# Reading a nanobody interface, mutation by mutation

The target is a DUF6265 domain-containing protein from Stigmatella aurantiaca: MSQFGWLAGSWHAEDGTTYLEETWSPPEGDSMIGMFRAVKDGTAGFYELMAIEREGDGIVLRMLHFGPQFTPHEGDGRPMKYALVETAGAQQATFETSSEDRVRRIVYRLQQDRTLHIDLLNQEGTPVEQFTLVR

The starting binder is a nanobody (VHH): QVQLVESGGGLVRTGGSLRLSCAASGSGFYIDLAKWYRQAPGLQREWIATISRDGTVNYASSVEGRFTGSRENEETVYLYLNNLEPEDTAVYYCEVFRYYRAEDYWGQGTQVTVSS

Co-folded model of the target and the binder:
């Protein structure tokens, strides 16, 4: 888990009237916990809770999605699951799901300018969402 | 600019069926979560179904077994209304969410009228 220490901390961006934030705990033992949120026009609009965990011989990113008041968005209550498939240097991690979801891959990259880039990619590898966050 | 368009409403006899659709008109739009509501005259808007990102559908007890929600693709969801009763007469609304931008969109509604 120490290989993800570069992801720890609070990252944010502003995009028009929308404030975006991603926060990760330091790696400890076999896990890290994180969150993403969007605040639009001063009002909380979306929460994502995340964990990166060692699981058997692999590493897994799990997440749950919520509206305001923690209204759950997963209909069966089960977290989405993305397996670690690639790291590049000490500052990139790629997670991929085998499920039939619009977001097939999630790429975290810490750039040389110390910005965190997050790409959500579809099956064809085309970005469906991209974020550039700063400390 | 994104617009949601509900369609498929109309006049149908008791016991009939309709398919409602909710589709985004903007290029590159996607639906993370969709909800169907209805509002009969003089009543409060009633939640009837939620279509989750994973394709799971949850229903209000008043419509479970008669209504079926589904996701056609990233931009379109359906609500199948079966065994319709006059009490199902309402304007049906679609609400959709895009998670990561905290975006919430409502359609203008489609009228369903069930005659005896």
């Amino acid at each position: 888990m120490s290989q993800f220490g570069w992801l720890a901390g609070s990252w944010h961006a502003e995009d028009g009237t929308t404030y975006l934030e991603e926060t990760w705990s330091p790696p400890e033992g076999d896990s890290m916990i994180g969150m993403f949120r969007a605040v639009k026009d001063g009002t909380a609009g979306f929460y994502e809770l995340m964990a990166i965990e060692r699981e058997g011989d692999g590493i897994v990113l799990r997440m749950l999605h919520f509206g305001p008041q923690f209204t759950p968005h997963e209909g069966d209550g089960r977290p989405m699951k993305y397996a670690l498939v690639e790291t590049a240097g000490a500052q990139q991690a790629t997670f991929e799901t085998s499920s039939e979801d619009r977001v097939r891959r999630i790429v975290y990259r810490l750039q040389q300018d110390r910005t965190l880039h997050i790409d959500l990619l579809n099956q064809e590898g085309t970005p469906v969402e991209q974020f550039t966050l700063v400390r | 600019q994104v617009q949601l368009v509900e369609s498929g409403g109309g006049l149908v006899r008791t016991g009939g069926s309709l398919r409602l659709s909710c589709a985004a008109s903007g290029s590159g739009f996607y639906i993370d979560l969709a909800k169907w509501y209805r509002q009969a005259p003089g009543l409060q808007r009633e939640w009837i179904a939620t279509i989750s990102r994973d394709g799971t559908v949850n229903y209000a007890s008043s419509v479970e077994g008669r209504f079926t929600g589904s996701r056609e693709n990233e931009e379109t969801v359906y609500l199948y209304l079966n065994n319709l009763e006059p009490e199902d007469t309402a304007v049906y609304y679609c609400e959709v969410f895009r998670y990561y931008r905290a975006e919430d969109y409502w359609g203008q509604g489609t009228q369903v009228t069930v005659s005896s």

The site combines target strands, bearing Phe36, Phe46, Glu48, His65, Met80, Leu120, Glu129 and Phe131, with loops that include His73 to Asp76 and Asp101 to Val103. Residues are numbered sequentially along each chain, not by an antibody scheme.

Every structure and binding effect described here is predicted rather than measured. Each variant carries a mutation in the binder and is compared with the parent, the best design up to that point.

## 1. Arg53→Gln

Should Arg53→Gln in CDR2 worry us or reassure us? There is cause for concern, as binding is predicted to worsen.

The binder's arginine lies against target Met80 and forms a salt bridge with target Asp101. Glutamine, shorter and uncharged, only grazes these residues. A new salt bridge between binder Glu74 and target Arg102 apparently does not compensate. The cost could come from the lost charge, the lost packing or both.

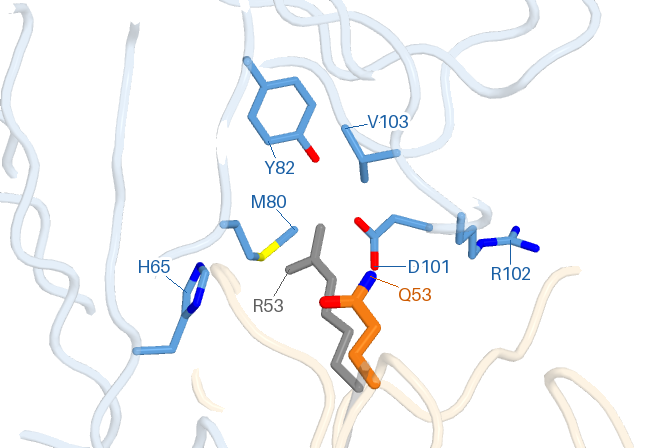
Arg53→Gln near target Met80, Tyr82 and Asp101, with the old side chain in gray, the new one in orange and target residues in blue. Throughout, dashed lines are the polar contacts of just the one model drawn; the description keeps to bonds found in a majority of the models.

## 2. Arg98→Asp

Compared with the parent, does Arg98→Asp in CDR3 improve binding? No, predicted binding declines.

The arginine hardly reaches target Glu129, while aspartate forms a salt bridge with target Arg102, as binder Asp32 now does too. However, binder Tyr30 loses its hydrogen bond and packing with target Glu129, and binder Arg53 sits close to the like-charged target Arg102. The new charge pairs seem to cost more in the surroundings than they return.

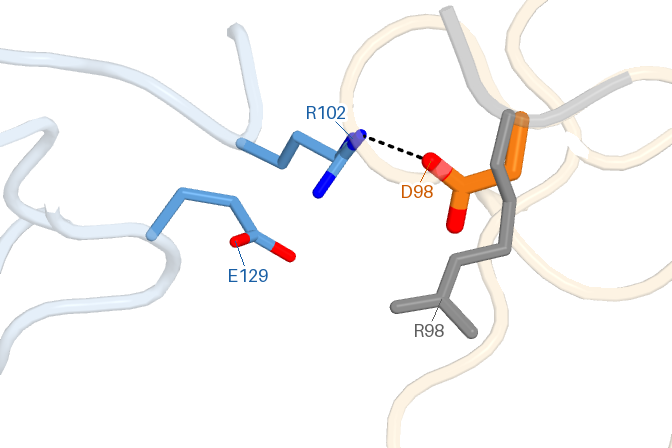
Arg98→Asp with target Arg102 and Glu129.

## 3. Tyr100→Ile

How does Tyr100→Ile in CDR3 look for binding? Poor: it deteriorates in the prediction.

The tyrosine nestles among target Phe36, Phe46, Leu120 and Phe131 and hydrogen-bonds to target Glu48 and His65. Isoleucine has neither the flat ring nor the hydroxyl, and in a shifted pose it meets target His65, Met80 and Val103 instead. Hydrophobic character alone appears insufficient for this pocket.

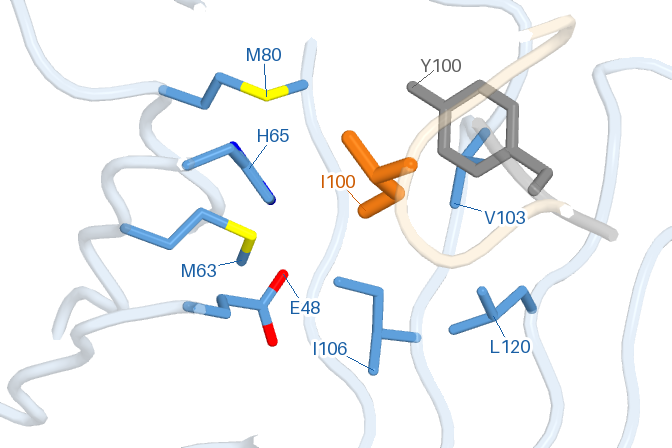
Tyr100→Ile, with the old binder laid onto the new pose, near target Glu48, His65, Met80 and Val103.

## 4. Ala102→Val

Does Ala102→Val in CDR3 leave the target bound more firmly than the parent does? Yes, more firmly by prediction, and this variant becomes the parent.

Alanine touches target Ala38 and Lys40. Valine rests against target Lys40 and Gly45, and its backbone hydrogen-bonds to that lysine. The larger, branched side chain plausibly fills spare room and steadies the loop against the strands.

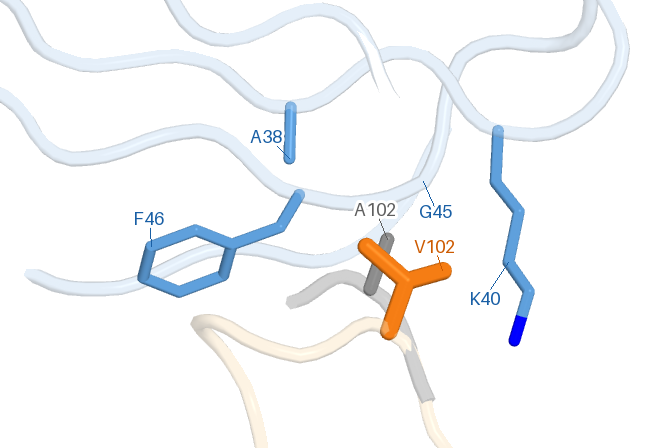
Ala102→Val beside target Ala38, Lys40, Gly45 and Phe46.

## 5. Thr56→Ser

What is the expected outcome of Thr56→Ser in CDR2? Probably diminished binding.

Threonine sits against target Gly75 and Asp76. Serine keeps the hydroxyl but lacks the methyl group, and only skims this loop. Binder Glu74 also loses a hydrogen bond to the backbone of target Arg102. In this parent, the methyl seems to help maintain close contact.

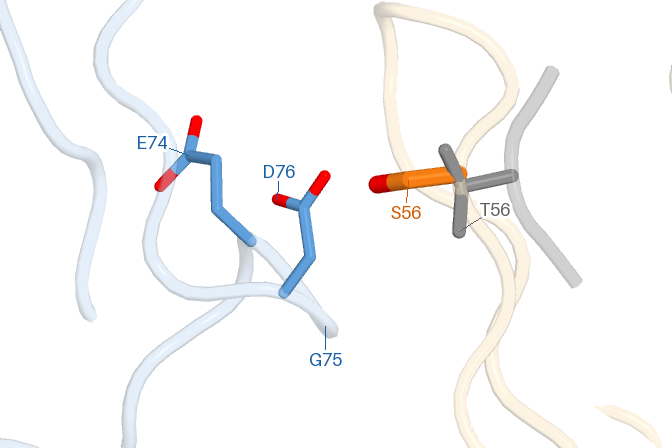
Thr56→Ser beside target Glu74, Gly75 and Asp76.

## 6. Asn58→Ser

Is Asn58→Ser in CDR2 grounds for worry or for hope? For worry: the prediction is weaker binding.

Asparagine only brushes target Gly75, and serine makes no lasting contact with the target. So faint a contact hardly explains the decline. Binder Ser52 does lose a hydrogen bond to the backbone of Gly75, suggesting that the asparagine helps position its neighbors.

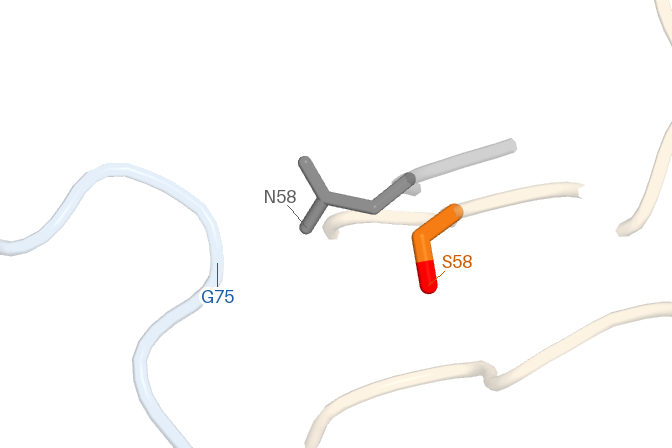
Asn58→Ser near target Gly75.

## 7. Asp54→Asn

Set against the parent, does Asp54→Asn in CDR2 bind better? No, predicted binding is on a par, and the parent stays.

The binder's aspartate lies near target Asp76, putting negative charges together. Asparagine keeps the shape, drops the charge and hydrogen-bonds to Asp76, as does binder Thr56. The chemistry looks favorable, so the contacts leave the lack of a gain unexplained.

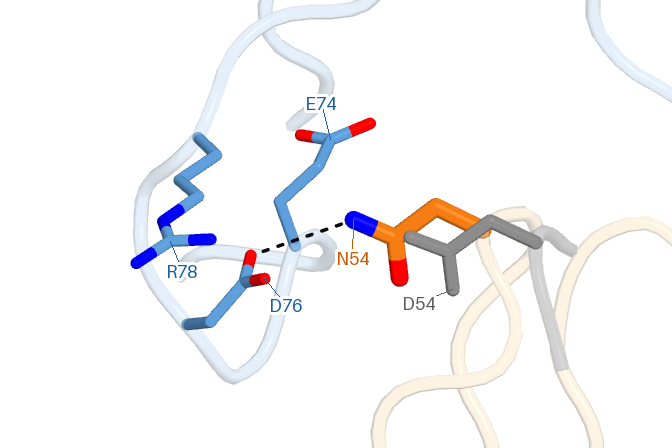
Asp54→Asn near target Glu74, Asp76 and Arg78.

## 8. Asp54→Ser

How does Asp54→Ser look for binding? Promising: modelled binding improves, and this variant, which retains Val102, becomes the parent.

Serine also removes the negative charge near target Asp76, yet it scarcely touches target Glu74 and Met80. Around it, CDR2 rearranges. Binder Ser52 trades its hydrogen bonds to the target backbone for packing against target Glu74, binder Arg53 bonds to target Tyr82, and binder Thr56 bonds to the backbone of target Gly75.

Since asparagine brings no predicted gain, charge removal is unlikely to be the whole reason. The smaller side chain may let the loop settle differently.

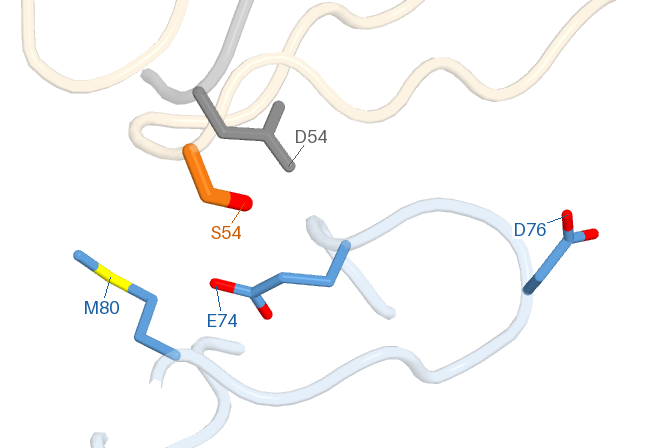
Asp54→Ser near target Glu74, Asp76 and Met80.

## 9. Arg53→Leu

Would Arg53→Leu hold the target more firmly than the parent does? No, about as firmly in the prediction, so arginine stays.

Leucine gives up the salt bridge to target Asp101 and the hydrogen bond to target Tyr82, but remains against target Met80. Glutamine, which fares worse, loses most of that packing. Nonpolar contact with Met80 may therefore matter more than charge, although the two mutations are made in different parents.

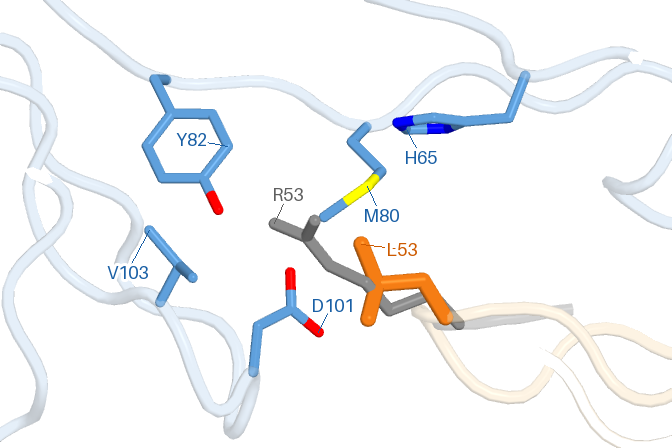
Arg53→Leu near target Met80, Tyr82 and Asp101.

## 10. Arg101→Thr

What should we expect from Arg101→Thr in CDR3? Probably unchanged binding, so the mutation is not kept.

The salt bridge to target Glu129 disappears, while the threonine's backbone hydrogen-bonds to target Lys40. Elsewhere, binder Asn58 gains a bond to the backbone of target Glu74, binder Tyr100 loses its bond to target Glu48, and binder Asp32 parts from target Arg102. These changes may roughly cancel.

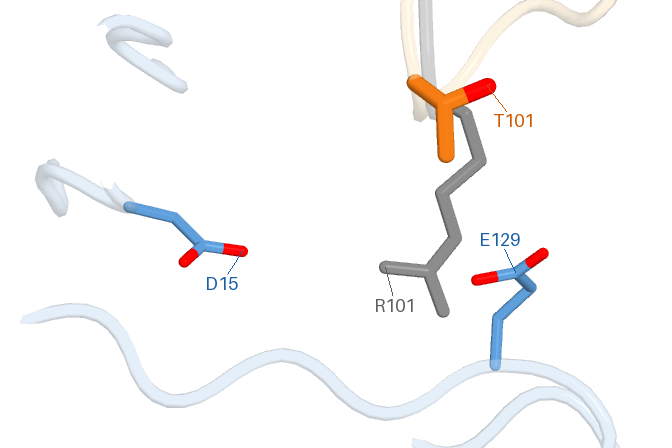
Arg101→Thr with target Asp15 and Glu129.

## 11. Ser52→Arg

Should we be uneasy or at ease about Ser52→Arg in CDR2? Uneasy, because binding is predicted to worsen greatly.

The small serine fits against target Glu74. Arginine finds contacts of its own, bonding to the backbone of target His73 and touching target Gly75. But binder Leu33 leaves His73, and binder Arg53 and Thr56 lose their bonds to target Tyr82 and Gly75. The long side chain probably disturbs a close fit between the loops.

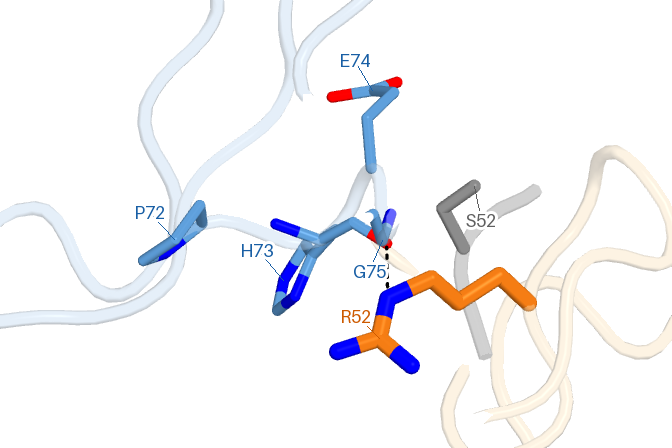
Ser52→Arg beside target Pro72, His73, Glu74 and Gly75.

## 12. Tyr99→Asn

Relative to the parent, is binding better with Tyr99→Asn in CDR3? No, predicted binding falls steeply.

The tyrosine lies against target Phe46, His65 and His73, and hydrogen-bonds to His73. With asparagine, the complex cannot be modelled reliably, so there are no new contacts to interpret. A short amide presumably cannot span these rings as tyrosine does.

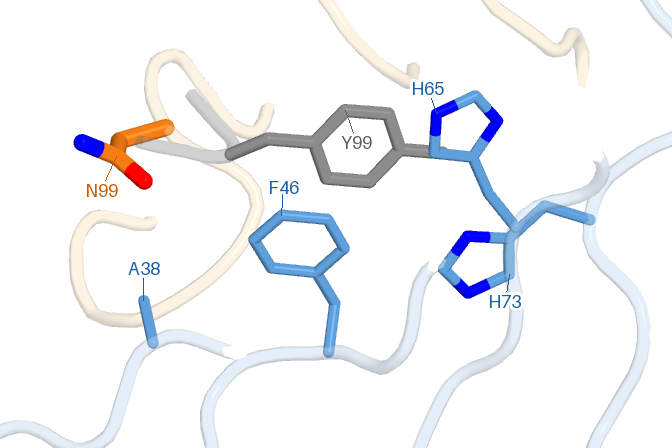
Tyr99→Asn, with the variant laid onto the earlier design's pose, near target Phe46, His65 and His73.

## 13. Tyr100→Phe

How does Tyr100→Phe look for binding? Very poor, with a large predicted deterioration.

Phenylalanine still sits among target Phe36, Phe46, Leu120 and Phe131. Lacking the hydroxyl, it touches target Glu48 without a hydrogen bond and loses contact with target Glu129. Binder Ser52 and Thr56 also lose contacts with the target.

The hydroxyl evidently matters, perhaps as a polar partner in a mostly nonpolar pocket. Its bond to Glu48 may not be the full explanation, since Arg101→Thr loses that bond at no predicted net cost.

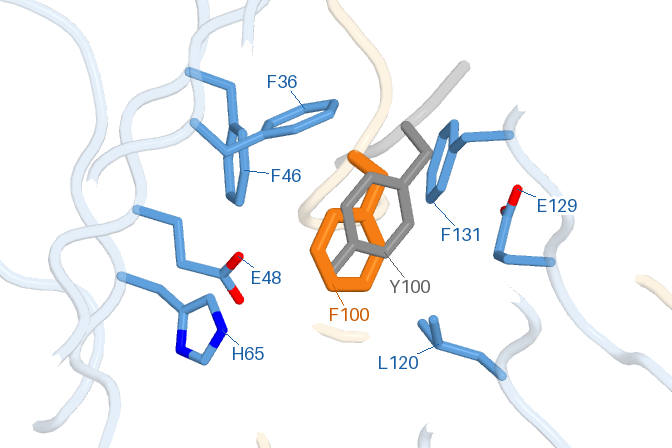
Tyr100→Phe among target Phe36, Phe46, Glu48, Leu120 and Phe131.

## 14. Thr56→Ser

With Ser54 now in the parent, does Thr56→Ser tighten or loosen the hold on the target? Neither, by prediction, and threonine stays.

Both side chains touch target Gly75 and hydrogen-bond to its backbone, with serine exchanging contact with target Arg78 for Asp76. This mutation fares worse in variant 5, where serine barely reaches the loop. The rearranged CDR2 seems to make the methyl dispensable, showing how an effect can depend on the parent.

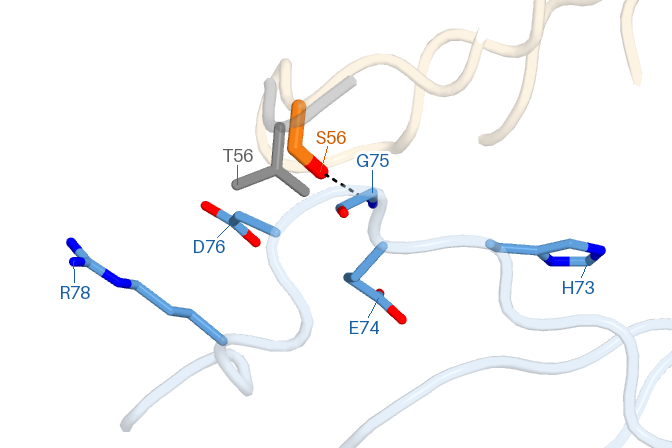
Thr56→Ser near target Gly75, Asp76 and Arg78.

## 15. Arg101→Ser

What outcome is expected for Arg101→Ser? Probably no real change in binding, so the parent stands.

Like threonine, serine forfeits the salt bridge to target Glu129 and makes a backbone hydrogen bond to target Lys40, with the same shifts elsewhere. Together, these variants suggest that the salt bridge is replaceable.

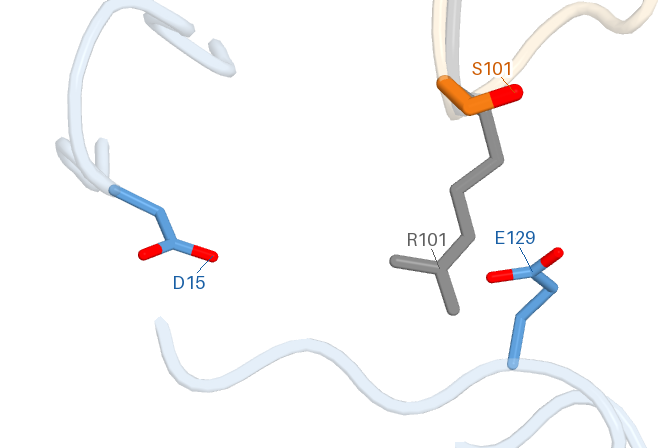
Arg101→Ser with target Asp15 and Glu129.

## 16. Tyr99→Phe

Does Tyr99→Phe call for concern or for confidence? Concern: binding is predicted to be far weaker.

The ring still meets target Phe46, His65 and His73, but the hydrogen bond to His73 is gone. Binder Ser52 and Thr56 lose contacts along the adjoining target loop as well. The hydroxyl may help hold that loop against CDR2. With asparagine also faring badly, this position appears to need both ring and hydroxyl.

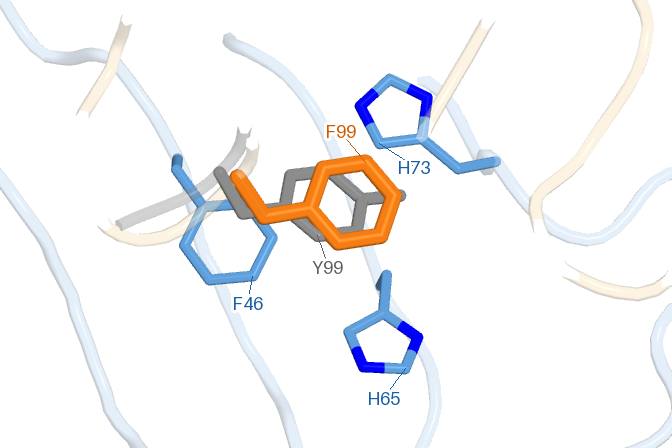
Tyr99→Phe with target Phe46, His65 and His73.

## What this target wants from a binder

The best design carries Ala102→Val and Asp54→Ser. It has a confidently modelled interface and is predicted to bind far better than the start.

Its sequence is: QVQLVESGGGLVRTGGSLRLSCAASGSGFYIDLAKWYRQAPGLQREWIATISRSGTVNYASSVEGRFTGSRENEETVYLYLNNLEPEDTAVYYCEVFRYYRVEDYWGQGTQVTVSS

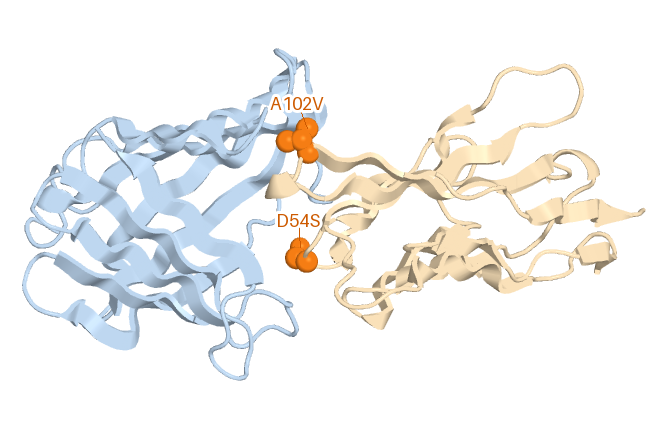
The whole final complex, with the target in pale blue, the binder in pale orange and the side chains that differ from the start as orange spheres.

The predictions favor an interface carried by the CDR3 tyrosines: Tyr99 against target Phe46, His65 and His73, and Tyr100 in the hydrophobic pocket beside target Glu48. Nearby, they prefer valine to alanine at binder position 102, next to target Lys40.

In CDR2, they favor small serines at 52 and 54, arginine or leucine at 53 to reach target Met80, and asparagine over serine at 58. Threonine is the safer choice at 56, while binder position 101 tolerates arginine, threonine or serine.

The predictions argue against removing either tyrosine's ring or hydroxyl, crowding position 52 with arginine, keeping aspartate at 54 near target Asp76, or introducing aspartate at 98 despite its salt bridge.